Side-chain edits in a nanobody against a Rieske domain protein

The nanobody covers a mixed surface of helix, strand and loop on its target, a Rieske domain-containing protein from Mycoplasmatota.

Target sequence: MLNYVMEYSELVKSFKKIVEIDGHKILVVLLADQVYAIHDRCTHLGASLSKGTLEDKSVTCKSHGAKFDLQSGEVLDKAHVGFIKMPTKKTVTYQTKVENGKVYIEL

Starting nanobody: QLQLVESGGGLVQAGGSMRLSCAASGTFSGYVLGWHRQAPGKQRELVAKILRGHTYYDDSVKGRFTISRDNTKNTVYLQMNSLKVEDTAVYYCAAILTERISEVYWGQGTQVTVSS

This is the structural model for those sequences.
């Protein structure tokens, strides 16, 4: 089911925005001319990914450096302190569509 | 490293028009381009951004300002109409690489002064 969530121009302004649909907090990101949608909370300790670093089609959680692929939700780097890796689960991503300047998410 | 140079600023009477230009040292495909402004004693604020054909405008300038780009000249423009005294500021051109959002390239700025 496609859900309208925001104008594309809002992503041109700020590159990321948290939206809430049916109780799901979703981080919507514009990176490398693509729109991604990922569950907003890091699977390690629940920090918002909206405060994380965006590059190379990934988001890195600010707390312990857990890194997730924006398309698949797969863990690219586990949460860690120095060299010590900690359990980190993959997260959920959502399909997106941009049409007529509007952003949609498929739940 | 992308370099940006603004031009076209100056003195204009309220109600008038002015066009700012920002020339880039190389291709700016892959960048979000924008204009920011800083009035005396205030923080720098976003005025307008453009990515391909998609634009964003601050509410204070909607309907009066138009951002555009010419990829063959690597130049971005800000057409400013119906100028108000409160539009007086130093205007800065900005470019943000869409592959790495954290990095912003700034021009040196051009003064726009709107007199009553």
């Amino acid at each position: 089911m496609l859900n309208y969530v925001m104008e594309y121009s809002e992503l041109v302004k700020s590159f990321k925005k948290i939206v809430e649909i049916d109780g799901h907090k979703i981080l919507v990101v514009l990176l490398a001319d693509q729109v991604y949608a990922i569950h907003d909370r890091c699977t390690h300790l629940g920090a918002s990914l909206s405060k994380g670093t965006l590059e190379d089609k990934s988001v890195t959680c600010k707390s312990h450096g857990a890194k997730f692929d924006l398309q698949s939700g797969e863990v690219l780097d586990k949460a860690h302190v120095g060299f010590i890796k900690m359990p980190t689960k993959k997260t959920v991503t959502y399909q997106t569509k941009v049409e007529n300047g509007k952003v949609y998410i498929e739940l | 490293q992308l370099q940006l140079v603004e031009s076209g600023g100056g003195l204009v009477q309220a109600g008038g028009s002015m066009r700012l230009s920002c020339a880039a040292s190389g291709t700016f495909s892959g960048y979000v381009l924008g204009w920011h402004r800083q009035a005396p004693g205030k923080q720098r604020e976003l005025v307008a951004k453009i990515l391909r054909g998609h634009t964003y405008y601050d509410d204070s300038v909607k309907g009066r300002f138009t951002i555009s780009r010419d990829n063959t000249k690597n130049t971005v423009y800000l057409q400013m109409n119906s100028l108000k005294v409160e539009d007086t500021a130093v205007y800065y051109c900005a470019a943000i690489l869409t592959e790495r959002i954290s990095e912003v390239y700034w021009g040196q700025g051009t003064q726009v002064t709107v007199s009553s």

Numbering is sequential along each chain and follows no antibody scheme. The target presents Y8, S9, V12 and K13 in helical structure, L30, L31, L54 and E55 on strands, and F15, A32, D33 and D56 in loops. Each variant is compared with the parent sequence, meaning the best design up to that point. All structures and outcomes here are predicted by a model, and none has been checked by experiment.

The first variant, R52G, removes a CDR2 arginine that only grazes target D33. The modelled interaction gets weaker, so arginine stays. The variant cannot be placed reliably on the target. The loss may reflect a missing attraction to the aspartate, or the extra flexibility that glycine gives a loop.

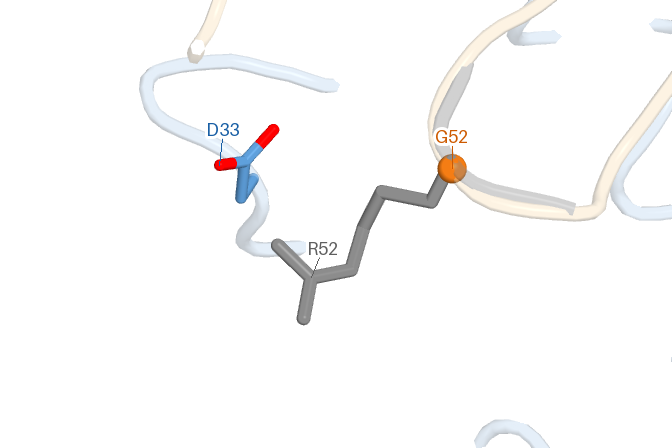
R52G overlaid on the parent pose near target D33, with the old side chain in gray, the new residue in orange and the target in blue. These views use one predicted model apiece and draw its polar contacts as dashes; a bond that most other predictions lack is treated as absent in the text.

In CDR1, V32A shortens a valine that rests against target F15. This edit is expected to enhance affinity, and it enters the parent sequence. Alanine still touches F15. Elsewhere, binder I101 gains contact with target L54, while binder Y56 loses its hydrogen bond to target K13. The smaller side chain may let the nanobody settle differently around the phenylalanine ring.

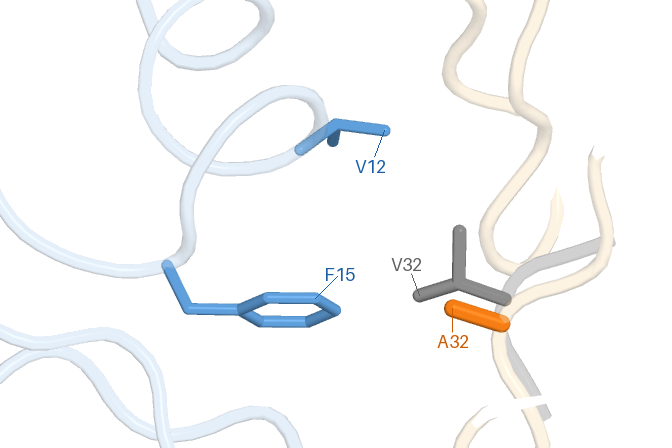
V32A with target V12 and F15.

T98V changes a CDR3 threonine whose backbone forms a hydrogen bond with the backbone of target A32. The variant is far inferior by the score and is set aside. No dependable binding geometry emerges. Valine has nearly the shape of threonine but carries a methyl in place of the hydroxyl, which suggests that polarity matters here.

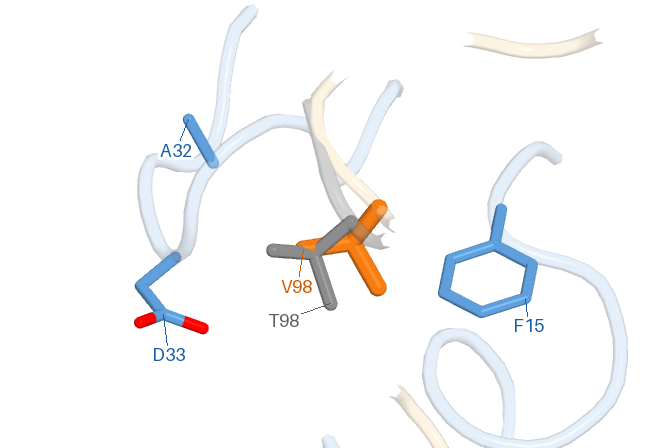
T98V overlaid on the parent pose beside target F15, A32 and D33.

Further along CDR3, I101R replaces an isoleucine lying against target F15, L31 and L54. Predicted affinity falls sharply, and the edit is dropped. The new contacts are uncertain, but a charged group would probably be hard to accommodate among these hydrophobic side chains, which cannot replace its surrounding water.

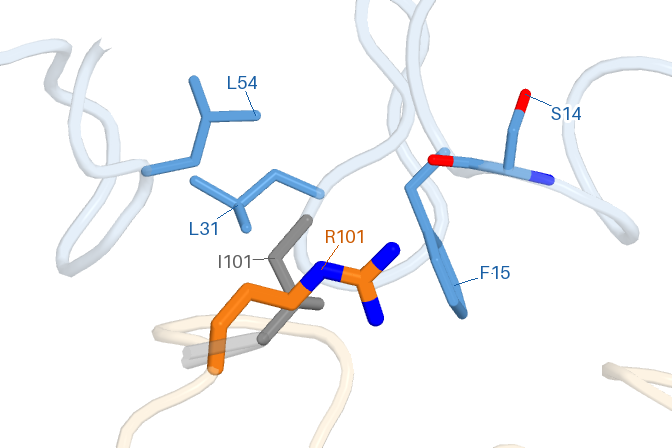
I101R superimposed on the parent pose with target S14, F15, L31 and L54.

I96T puts a smaller, more polar residue in place of another CDR3 isoleucine that touches target F15. The modelled interaction gets stronger, and the edit is carried forward with V32A. Threonine keeps the F15 contact, and binder R52 now lies against target D33. As at binder position 32, less bulk beside F15 may allow a better fit elsewhere.

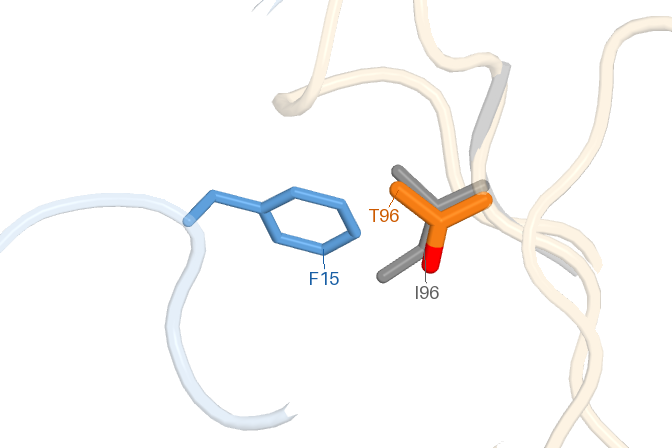
I96T next to target F15.

The CDR2 edit Y56D exchanges a tyrosine that leans on target K13 for aspartate. It is expected to reduce affinity greatly and is not kept. The model gives no trustworthy arrangement for the complex. Although aspartate could in principle pair with lysine, it probably cannot replace the broad surface that a ring offers to the lysine's carbon chain.

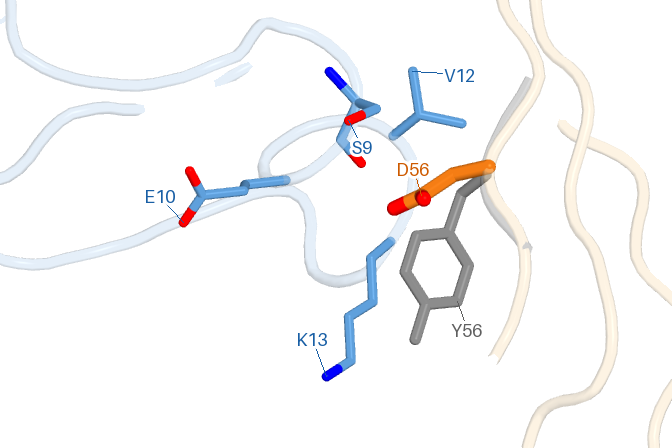
Y56D overlaid on the parent pose near target S9, E10, V12 and K13.

H54I/R100Y alters a CDR2 histidine touching target Y8 and a CDR3 arginine that forms a salt bridge with target E55. By the score, the pair is far inferior, leaving the parent sequence unchanged. Isoleucine reaches target Y8, S9 and V12, and tyrosine touches E55 without pairing with its charge. Binder L51 also loses contact with target L30, and binder E99 loses a backbone hydrogen bond to target D56. The missing salt bridge is a plausible cause, though the two edits cannot be separated.

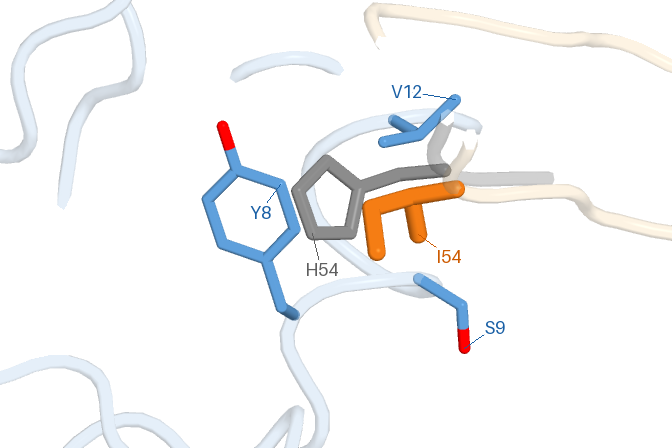
H54I with target Y8, S9 and V12.

G53V/I101L changes a CDR2 glycine with no persistent target contact, together with the isoleucine that now touches target F15 and L54. The modelled interaction strengthens, and both edits join the parent sequence. Valine makes no lasting contact either. Leucine fits against target F15, L31 and L54 and adds a hydrogen bond between its backbone and that of L54, while binder K49 loses one to the backbone of target V12. Leucine's different branching may seat CDR3 better, but an effect of valine on the shape of CDR2 cannot be excluded.

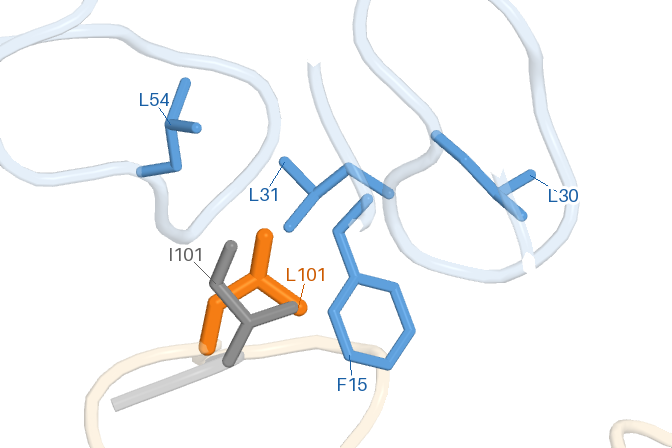
I101L among target F15, L30, L31 and L54.

T98L places leucine at the threonine whose backbone bonds to target A32. The expected effect is reduced affinity, so threonine remains. The backbone hydrogen bond survives, and the contacts do not explain the loss. As with valine, removal of the hydroxyl may be responsible.

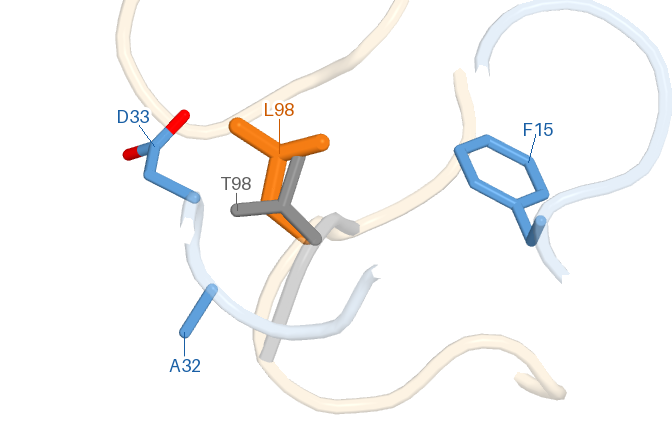
T98L beside target F15, A32 and D33.

In H54K/L101F, the histidine on target Y8 becomes lysine, and the leucine against target F15, L31 and L54 becomes phenylalanine. The modelled interaction gets much weaker, and neither edit is retained. How this variant would sit on the target is unclear. The ring may crowd the hydrophobic patch, lysine may suit Y8 poorly, or both.

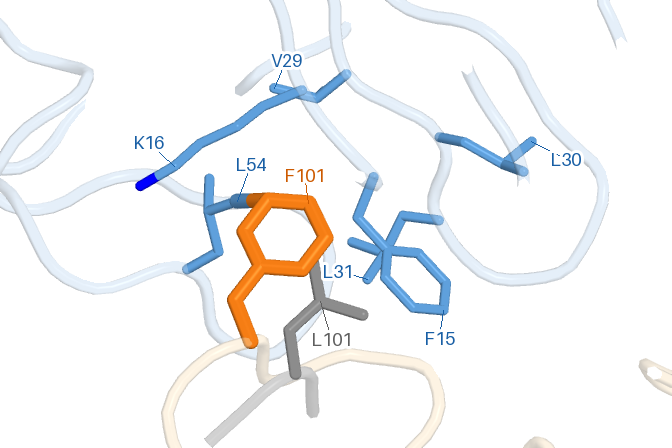
L101F with target F15, K16, V29, L30, L31 and L54.

R100N substitutes a short, neutral amide for the arginine paired with target E55. This variant is far inferior by the score and is discarded. It has no reliable bound structure, but as a single edit it shows that the prediction depends on binder position 100. Asparagine lacks both the charge and the reach that the salt bridge probably requires.

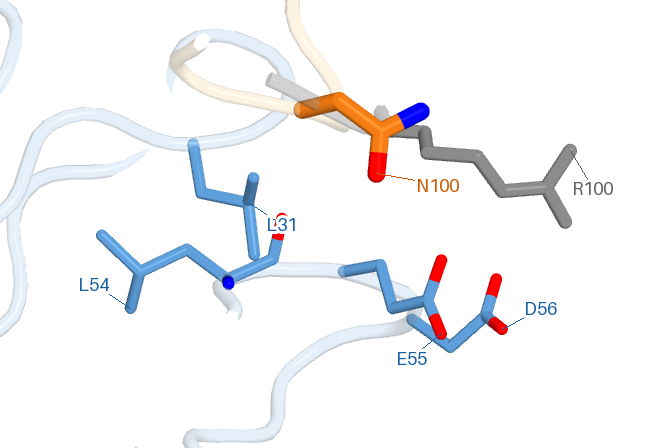
R100N superimposed on the parent pose with target L31, L54, E55 and D56.

R100F/L101I replaces the same arginine and returns its neighbor, which contacts target F15, L31 and L54, to isoleucine. A large reduction in affinity is expected, and the parent sequence stands. Phenylalanine touches target E55 but forms no salt bridge. Isoleucine keeps F15 and L54, losing L31 and the backbone hydrogen bond to L54. Either change could contribute.

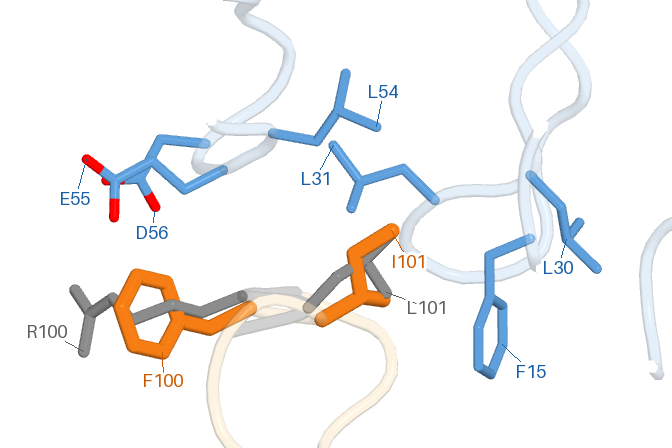
R100F/L101I with target F15, L30, L31, L54, E55 and D56.

L51Y/R100Y introduces tyrosines at a CDR2 leucine touching target L30 and at the arginine paired with target E55. The modelled interaction weakens greatly, so the pair is rejected. Binder Y51 trades L30 for target V12 and D33, hydrogen bonding to both the side chain and backbone of D33. Binder Y100 rests on target E55 and D56, and binder Y56 loses contact with target V12. The new hydrogen bonds apparently fail to offset the lost charge pair and altered packing.

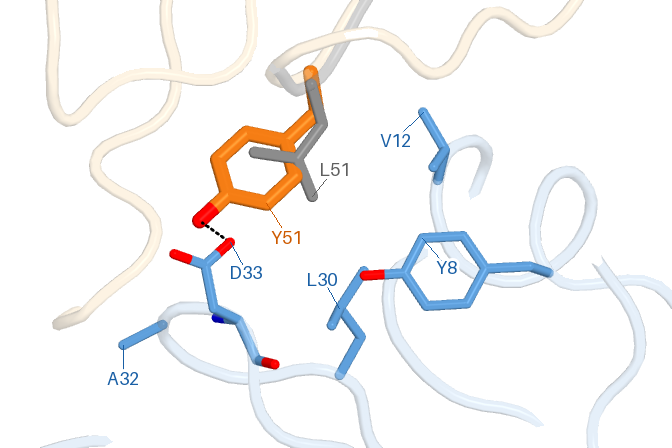
L51Y near target Y8, V12, L30, A32 and D33.

H54L/E99I makes two residues hydrophobic: the histidine on target Y8 and a CDR3 glutamate whose backbone bonds to that of target D56. The result is far inferior by the score and is not carried forward. Leucine still touches Y8, and isoleucine keeps the hydrogen bond while adding contact with target A32. These contacts offer no explanation, and neither edit can be singled out.

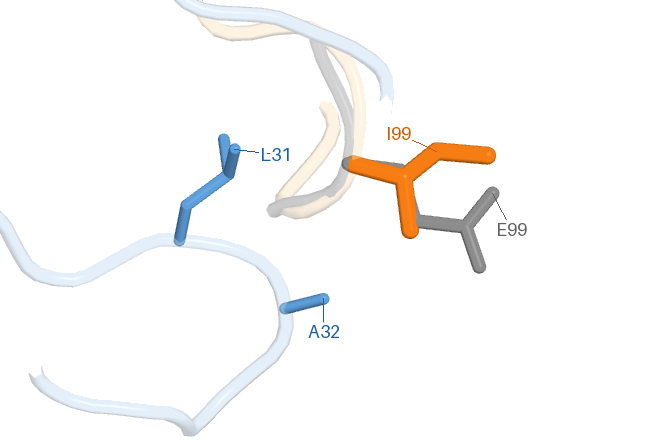
E99I beside target L31 and A32.

T98F puts an aromatic ring at the threonine bonded through its backbone to target A32. The modelled interaction gets weaker, and threonine is retained. The hydrogen bond persists, binder K49 regains its bond to the backbone of target V12, and binder K49 and L51 both reach target F15. Additional contacts therefore do not guarantee a better prediction.

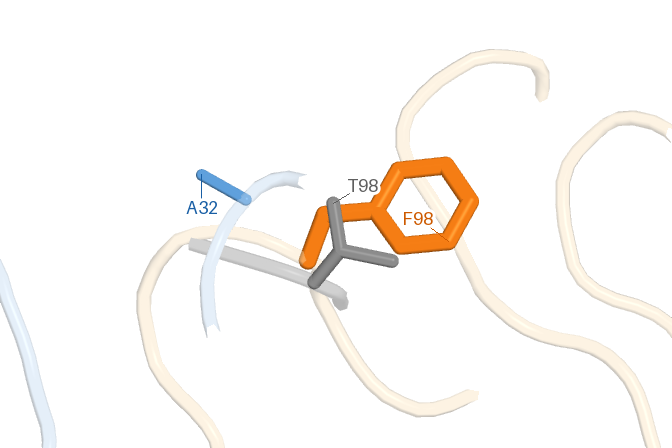
T98F next to target A32.

T98Y gives that threonine, with its backbone link to target A32, a phenolic side chain instead. The edit is expected to reduce affinity substantially and is left out. The backbone bond again holds, and binder R100 gains a salt bridge with target D56, so the contacts do not account for the decline. Since valine, leucine, phenylalanine and tyrosine all fall short, a small side chain with a hydroxyl near the backbone may best support this loop.

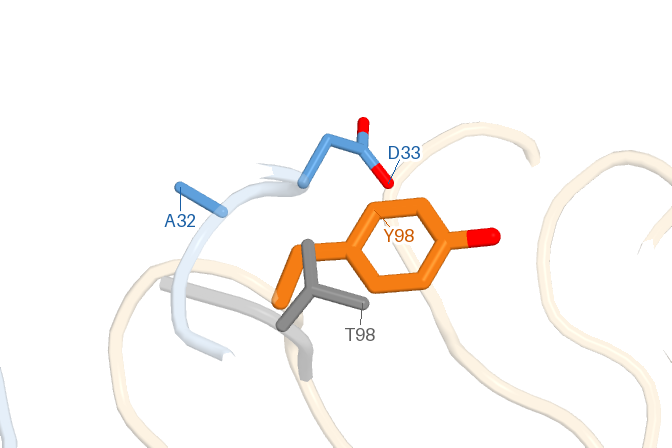
T98Y with target A32 and D33.

The best design of the series carries V32A/G53V/I96T/I101L. It is far superior to the starting nanobody by the score, and its interface is predicted with confidence.

Final nanobody: QLQLVESGGGLVQAGGSMRLSCAASGTFSGYALGWHRQAPGKQRELVAKILRVHTYYDDSVKGRFTISRDNTKNTVYLQMNSLKVEDTAVYYCAATLTERLSEVYWGQGTQVTVSS

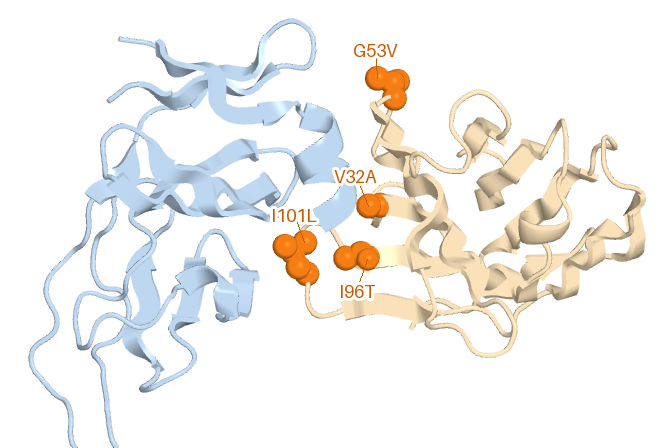
The final complex, with the target in pale blue, the nanobody in pale orange and the side chains of V32A/G53V/I96T/I101L as orange spheres.

Against this target, the predictions favor a binder whose CDR3 combines hydrophobic packing, a charge pair and backbone hydrogen bonds. Binder position 101 suits an aliphatic residue against target F15, L31 and L54; the preferred leucine arrives together with binder V53. Position 100 favors arginine opposite target E55, and position 98 favors threonine. The backbones of binder residues 98, 99 and 101 bond to target A32, D56 and L54, respectively. Beside target F15, the smaller binder residues A32 and T96 are preferred. In CDR2, the predictions support keeping R52 near target D33 and Y56 against target V12 and K13.

The edits to avoid on this evidence are removing the charge at binder position 100, placing arginine at 101, putting a hydrophobic or aromatic residue at 98, and introducing glycine at 52 or aspartate at 56. Keeping binder L51, H54 and E99 and avoiding phenylalanine at 101 are also prudent, though the predictions for these come only from paired edits.